Student: The target is bacterial L-rhamnose mutarotase.

Its sequence: MKRYCLALDLHPDPSLMEEYVRLHKSVQPVIQKSIRDAGVIDMQIFMLGNHLFMIMDTVDDFTFEKKAAMDAANPAVQEWERLVSQFQNVDPEHDPSGKWRVMEQIFQLDPA

The starting minibinder: SKRKKEELKKLKIKLLVRANEKLNEGKIAYEDKNELFDAYFAVFAEADKKGMTAEEAYNSPEVQKVKKKEKEAEEYAQ

The two are predicted to dock like this:
């Protein structure tokens, strides 16, 4: 099992942040299946202000490249991404905070 | 202006989220939601290019036509 932590900044408008939370109360089964099919075992998203934090647990042979390829070939995923991306910074080339970015682990507690 | 573009984008987002909610509630079919998404994206892209306010866009024939199509899809599914 592998664990990834990712960060994303939403547009800091309170009404948009509220709509984003509301949108995630009911995610279509086809989207959730696409995530599991890519080798994602568990996925959680947390929010503090406009800052999102994702924890993603995966099978050992998971790669972001494989998931991206599967997503690109899935019309339902493409439409979902088209919707959720509206809440992010629309100019990711000039502001990378508007995309999900893999975080660097800087500390691991030693085993007991 | 920046505020005008932000208000237009917020209106677009609210209409898209509303259409998605109708799908989740079973009030419209998946194919209708997809057609509505394409239509909303197109009409709001033109409104942005023309520098319309959110109020102007909402009241425009183009946006009202999409909203009418959405209402008809909802009525047909019932």
């Amino acid at each position: 099992m592998k664990r990834y932590c990712l960060a994303l900044d939403l547009h800091p408008d309170p009404s948009l942040m509220e709509e984003y939370v509301r949108l995630h109360k009911s995610v279509q089964p086809v989207i959730q299946k696409s995530i599991r099919d890519a080798g994602v075992i568990d996925m959680q998203i947390f929010m503090l202000g406009n800052h999102l934090f994702m924890i993603m647990d995966t099978v050992d042979d998971f790669t972001f490249e494989k998931k991206a390829a599967m997503d690109a070939a899935n019309p339902a995923v493409q439409e979902w991404e088209r919707l959720v991306s509206q809440f992010q910074n629309v100019d990711p080339e000039h502001d990378p905070s508007g995309k999900w970015r893999v975080m660097e682990q800087i500390f691991q507690l030693d085993p007991a | 202006s920046k505020r005008k573009k932000e208000e237009l984008k917020k209106l677009k987002i609210k209409l898209l989220v509303r259409a998605n909610e109708k799908l989740n509630e079973g009030k419209i079919a998946y194919e209708d939601k997809n057609e509505l998404f394409d239509a909303y994206f197109a009409v709001f892209a033109e409104a942005d290019k023309k520098g319309m306010t959110a109020e102007e866009a909402y009241n425009s024939p183009e946006v009202q036509k999409v909203k009418k199509k959405e209402k008809e899809a909802e009525e047909y599914a019932q």

Tutor: All structures and effects on binding described here are computed predictions, not laboratory measurements.

Student: The first trial changes F to R at position 37, in the binder's second helix, where the ring rests on target L83. What happens?

Tutor: It ranks about the same. The arginine forms a salt bridge with target E79 but sits near the positive R82, so gain and cost may cancel. Only a substitution that ranks higher enters the working design, so F37 stays.

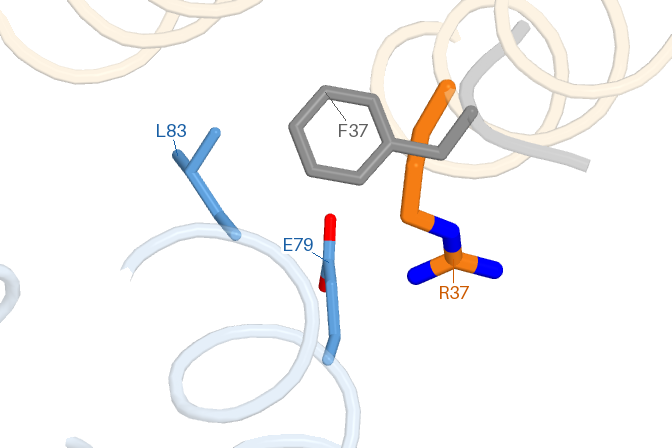
F to R at position 37, with the old side chain gray, the new one orange, and target E79 and L83 blue. Here and below, any dashes link polar atoms that lie close in one sampled model; some don't hold up in repeat predictions, and the text doesn't count them.

Student: In the first helix, binder V17 lies against target F87. What about V to H at position 17?

Tutor: That ranks lower. The complex has no reliable predicted arrangement, so I can only infer that a larger, more polar ring suits this hydrophobic contact poorly.

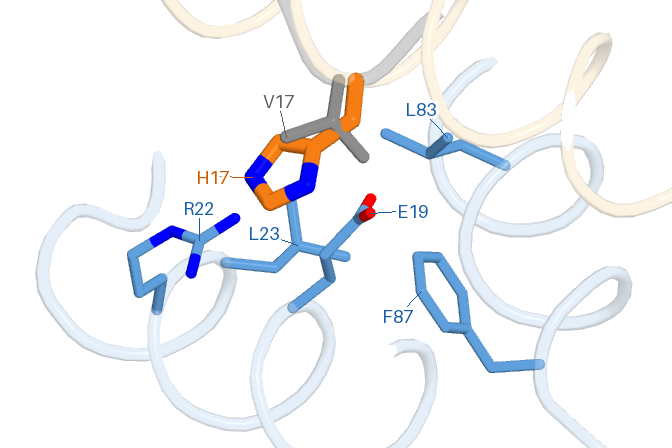
V to H at position 17, with target E19, R22, L23, L83 and F87.

Student: And E to D at position 21? The glutamate pairs with target R22 and lies near target E19.

Tutor: This ranks higher and becomes the working design. Aspartate keeps the salt bridge without the close approach to E19, which binder V17 now touches. The shorter side chain probably preserves the attraction while easing repulsion.

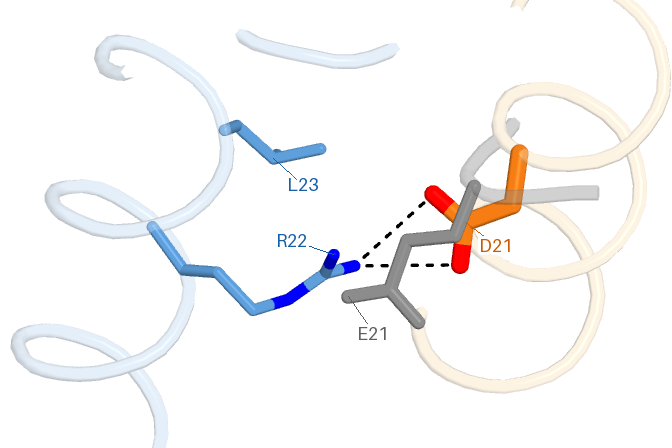
E to D at position 21, beside target R22 and L23.

Student: Binder K10 has a salt bridge with target D13. How does K to N at position 10 fare?

Tutor: It ranks lower. Asparagine only grazes target D13 and L16, so it seems to give up the charge pair without supplying a useful contact of its own.

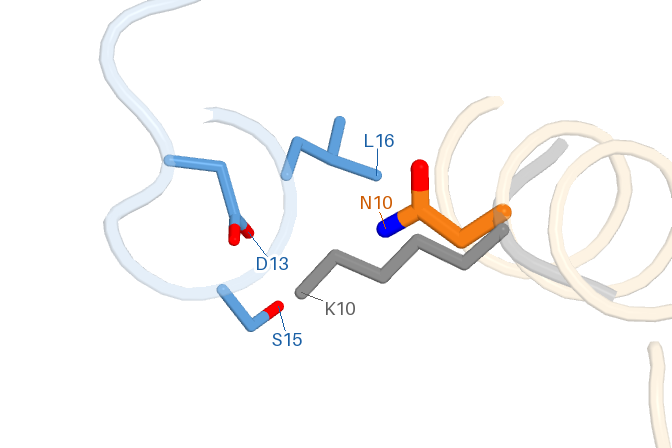
K to N at position 10, with target D13, S15 and L16.

Student: What of L to D at position 16? This binder leucine just brushes target L83 and Q86.

Tutor: The variant ranks lower, although aspartate hydrogen-bonds to Q86. Binder F37 and F41 lose their packing against target E79 and R82, respectively. A charge beside the hydrophobic L83 may cost more than the new bond returns.

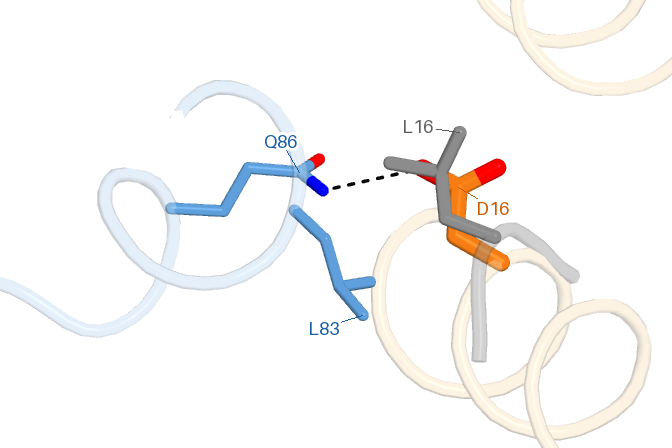
L to D at position 16, near target L83 and Q86.

Student: Binder E6 has only glancing contact with target H11. Does E to T at position 6 matter?

Tutor: The rank is essentially unchanged, and E6 stays. Threonine meets H11 just as lightly, suggesting that this position contributes little.

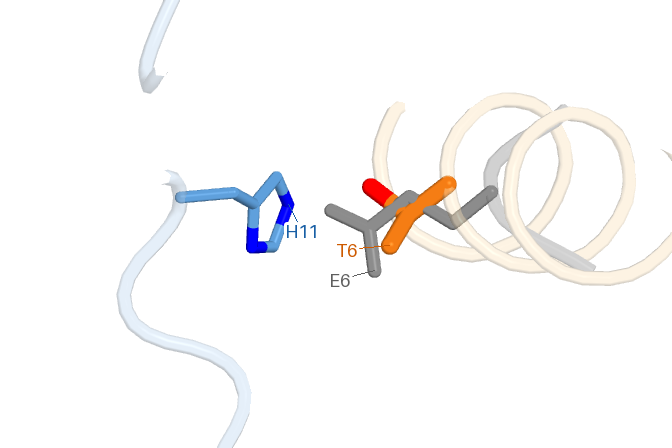
E to T at position 6, beside target H11.

Student: Suppose K to Y at position 33 comes with N to E at position 34. The lysine skims target E79, while the asparagine sits against it.

Tutor: Together they rank about level with the working design, and neither is kept. The tyrosine lightly touches target E79 and L83. The glutamate still packs against E79 but brings like charges together. Their separate effects cannot be read from this trial.

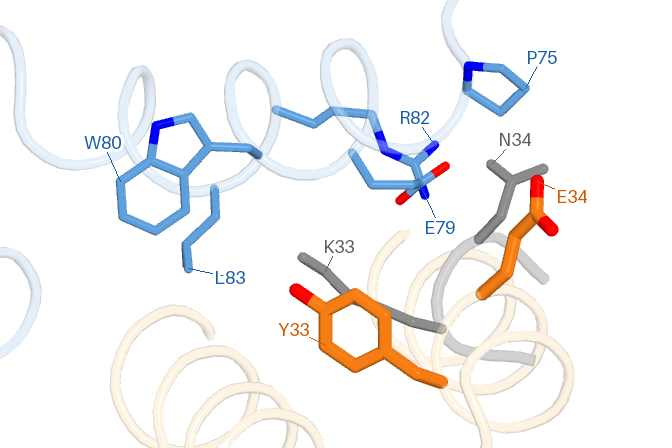
K to Y at position 33 and N to E at position 34, with target P75, E79, W80, R82 and L83.

Student: Binder I13 nestles among target L16, Q86 and F87. What does I to V at position 13 do?

Tutor: It makes no real difference to the rank, so I13 remains. Valine reaches the same residues, and a slightly smaller branched hydrophobic side chain apparently suffices.

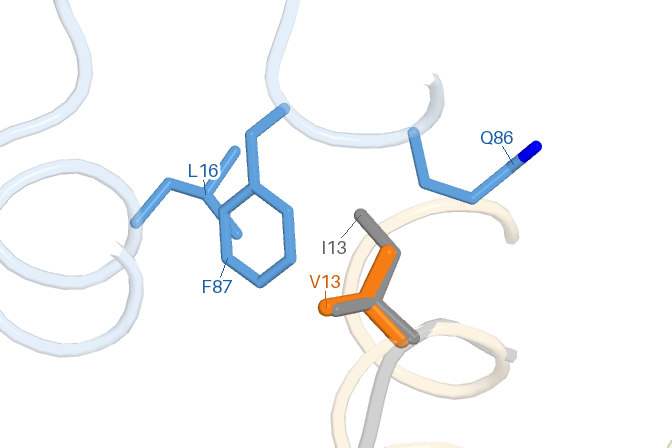
I to V at position 13, among target L16, Q86 and F87.

Student: How about K to L at position 9 with K to Y at position 33? Binder K9 leans on target Q86, and K33 skims target E79.

Tutor: The pair ranks higher, and both substitutions are carried forward. Leucine only brushes target H11 and Q86, and tyrosine hardly reaches E79. Elsewhere, binder K10 settles against target L16, Y30 hydrogen-bonds to the backbone of target P75, and N34 trades packing for a hydrogen bond with E79. The new residues' own contacts don't explain the gain, and neither can take sole credit.

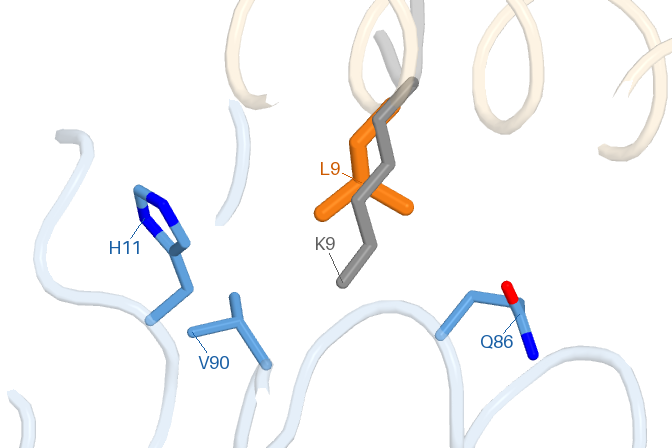
K to L at position 9, with target H11, Q86 and V90.

Student: Binder F41 lies against target R82 and Q86. What follows from F to M at position 41?

Tutor: The design ranks higher, so methionine is kept. It holds on to Q86, while binder L16 now packs against Q86 and binder F37 shifts from target E79 to R82. Binder D38 also no longer sits close to the like-charged E79. A flexible side chain may let its neighbours fit better.

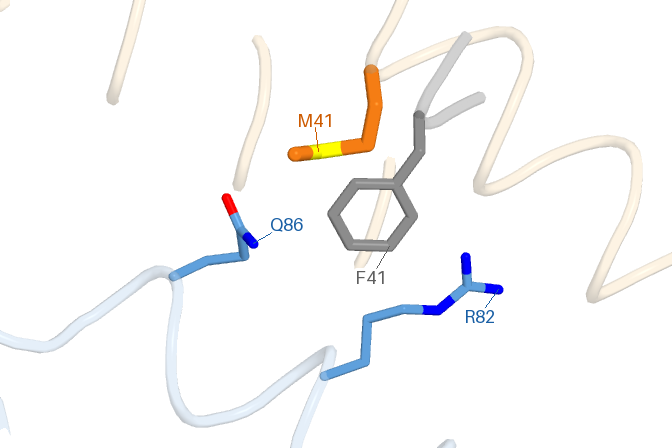
F to M at position 41, beside target R82 and Q86.

Student: And Y to F at position 30? The tyrosine touches target P75 and E79 and hydrogen-bonds to the P75 backbone.

Tutor: Phenylalanine ranks higher and joins the working design. The hydrogen bond goes with the hydroxyl, but the ring now covers target A76 as well as P75 and E79. Binder N34 gains hydrogen bonds to target E79 and, through its own backbone, R82. The plain ring likely seats more snugly.

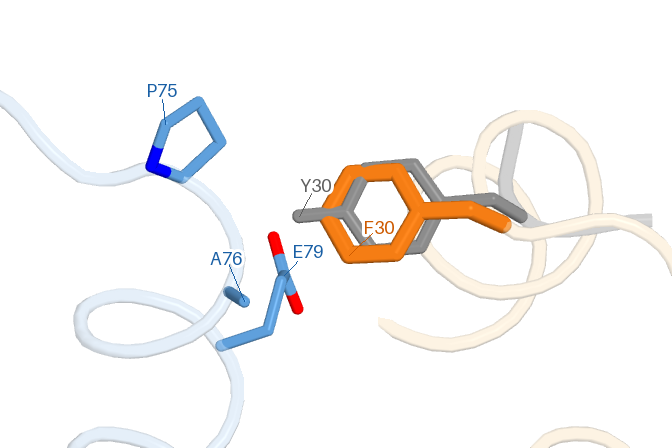
Y to F at position 30, with target P75, A76 and E79.

Student: With that ring on target P75, A76 and E79, what about F to I at position 30?

Tutor: That ranks lower. Isoleucine finds no lasting contact with the target, and binder Y33 loses its packing against E79. A shorter, branched side chain probably cannot span the surface that a flat ring covers.

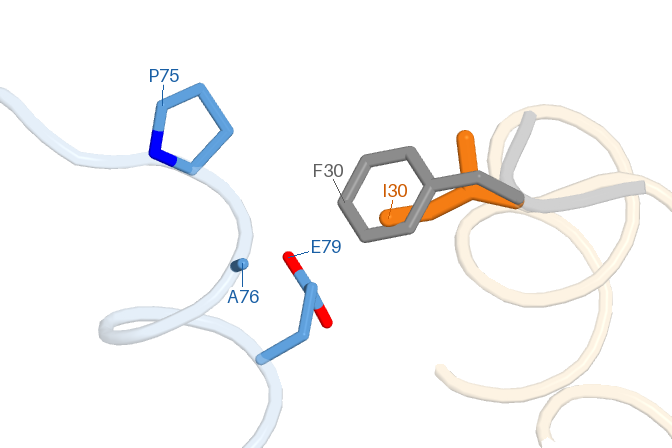
F to I at position 30, with target P75, A76 and E79.

Student: Binder L16 now rests on target Q86. How does L to G at position 16 compare?

Tutor: It ranks lower than the working design. Glycine scarcely reaches target L83, binder M41 comes off Q86, and binder N34 loses hydrogen bonds. Glycine and aspartate both lack leucine's hydrophobic bulk and favor helices less, which could explain both results here.

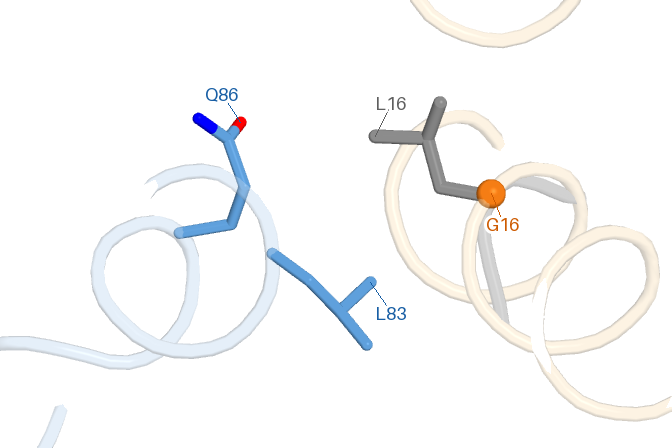
L to G at position 16, near target L83 and Q86.

Student: In the working design, E6 packs against target H11. What happens with E to M at position 6?

Tutor: The rank holds steady, and the substitution is left out. Methionine makes only faint contact with target H11, D13 and L16. As with threonine, the position looks tolerant.

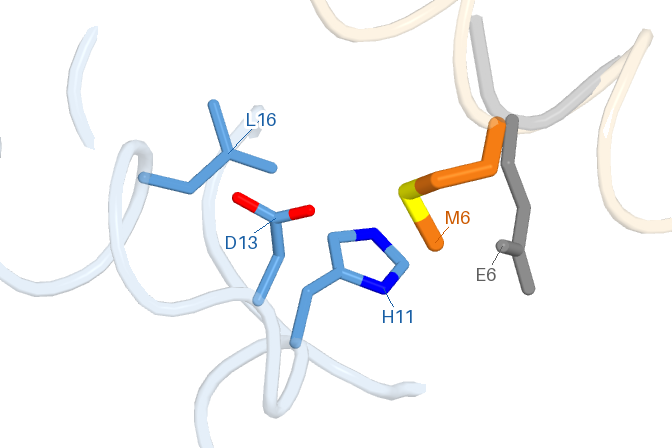
E to M at position 6, with target H11, D13 and L16.

Student: Take K to H at position 12 together with D to Q at position 21. The lysine hydrogen-bonds to target Q86, and the aspartate pairs with target R22.

Tutor: This combination ranks lower. Each new residue merely grazes the old partner, so the hydrogen bond and the salt bridge both disappear. Either loss could be responsible, or both.

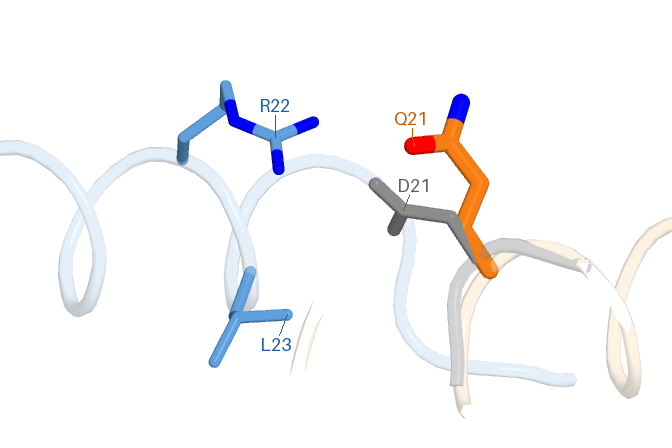
D to Q at position 21, beside target R22 and L23.

Student: What about K to S at position 10? The lysine bridges to target D13 and also touches target L16.

Tutor: It ranks about the same, so K10 stays. Serine loses the salt bridge but keeps the L16 contact, and binder K14 gains a hydrogen bond to target S15. These may compensate in a way the asparagine variant does not, so the bridge itself seems dispensable.

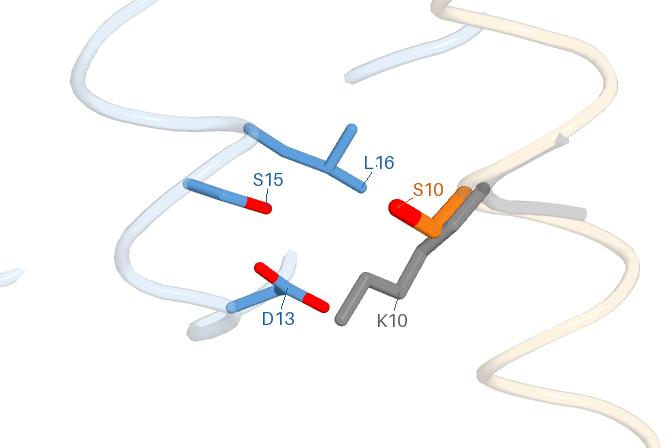
K to S at position 10, with target D13, S15 and L16.

Student: Binder N34 packs against target E79 and hydrogen-bonds to both E79 and R82. And with N to T at position 34?

Tutor: The two designs rank alike, and N34 remains. Threonine preserves the E79 contacts and the bond from its backbone to R82, suggesting that the side-chain bond to R82 adds little.

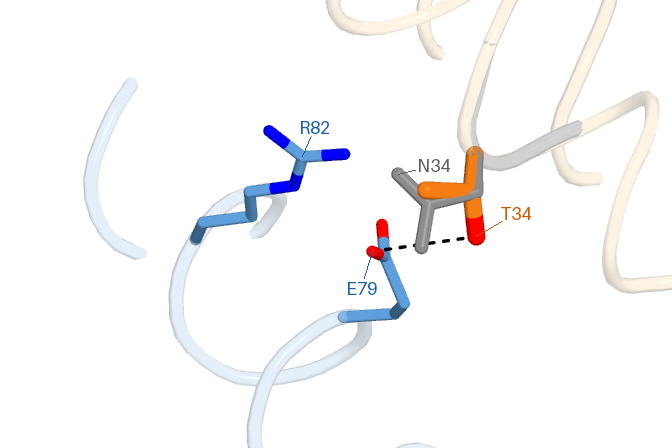
N to T at position 34, beside target E79 and R82.

Student: Binder R3 has no consistent contact with the target. What does R to K at position 3 bring?

Tutor: No appreciable change in rank, so it isn't adopted. Lysine doesn't engage the target either and carries the same charge, which probably explains the tie.

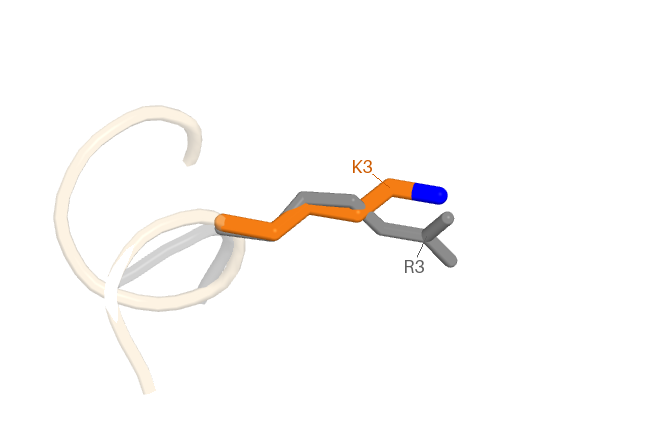
R to K at position 3, with no target residue near enough to show.

Student: Binder Y33 now lies against target E79. How does Y to R at position 33 do?

Tutor: Arginine ranks lower. Despite its opposite charge, it hardly meets E79 and forms no salt bridge. Binder F30 loses its packing there, and binder N34 loses hydrogen bonds, so the tyrosine may help organize this patch.

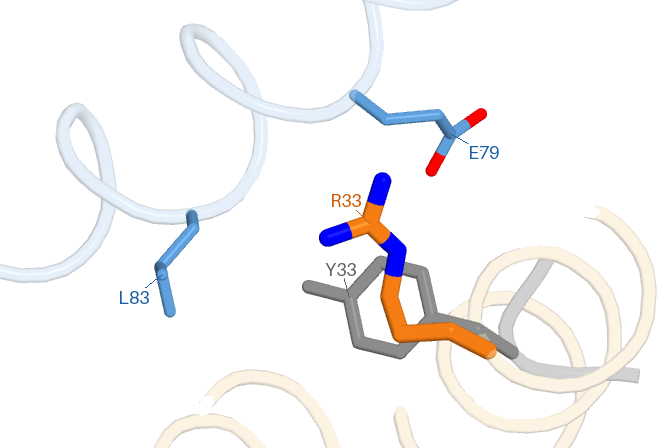
Y to R at position 33, near target E79 and L83.

Student: Which design comes out best overall?

Tutor: The working design that combines K to L at position 9, E to D at position 21, Y to F at position 30, K to Y at position 33 and F to M at position 41. It ranks far higher than the start, and its interface is predicted with confidence.

Its sequence: SKRKKEELLKLKIKLLVRANDKLNEGKIAFEDYNELFDAYMAVFAEADKKGMTAEEAYNSPEVQKVKKKEKEAEEYAQ

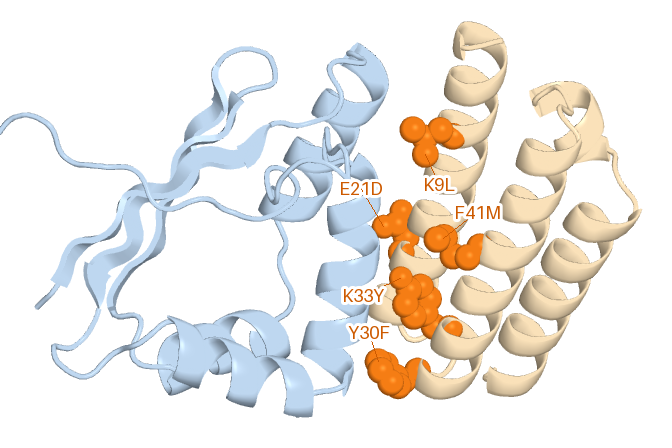
The whole final complex, with the target pale blue, the binder pale orange and side chains that differ from the start as orange spheres.

Student: So what does this target want from a binder?

Tutor: On the first helix, the predictions favor hydrophobic side chains facing the region around target Q86 and F87: isoleucine or valine at 13, leucine at 16 and valine at 17. They prefer a short acid at 21, pairing with target R22 while clearing E19, and binder K12 supplies a hydrogen bond to Q86.

On the second helix, they favor phenylalanine at 30 over target P75 and A76, tyrosine at 33 and asparagine or threonine at 34 against target E79, and methionine at 41 on Q86. Binder F37 and D38 meet target R82 through packing and a salt bridge.

Binder positions 3 and 6 look tolerant, while 10 accepts serine but not asparagine. The predictions argue against aspartate or glycine at 16, histidine at 17, isoleucine at 30, arginine at 33, and giving up the polar contacts at 12 and 21 together.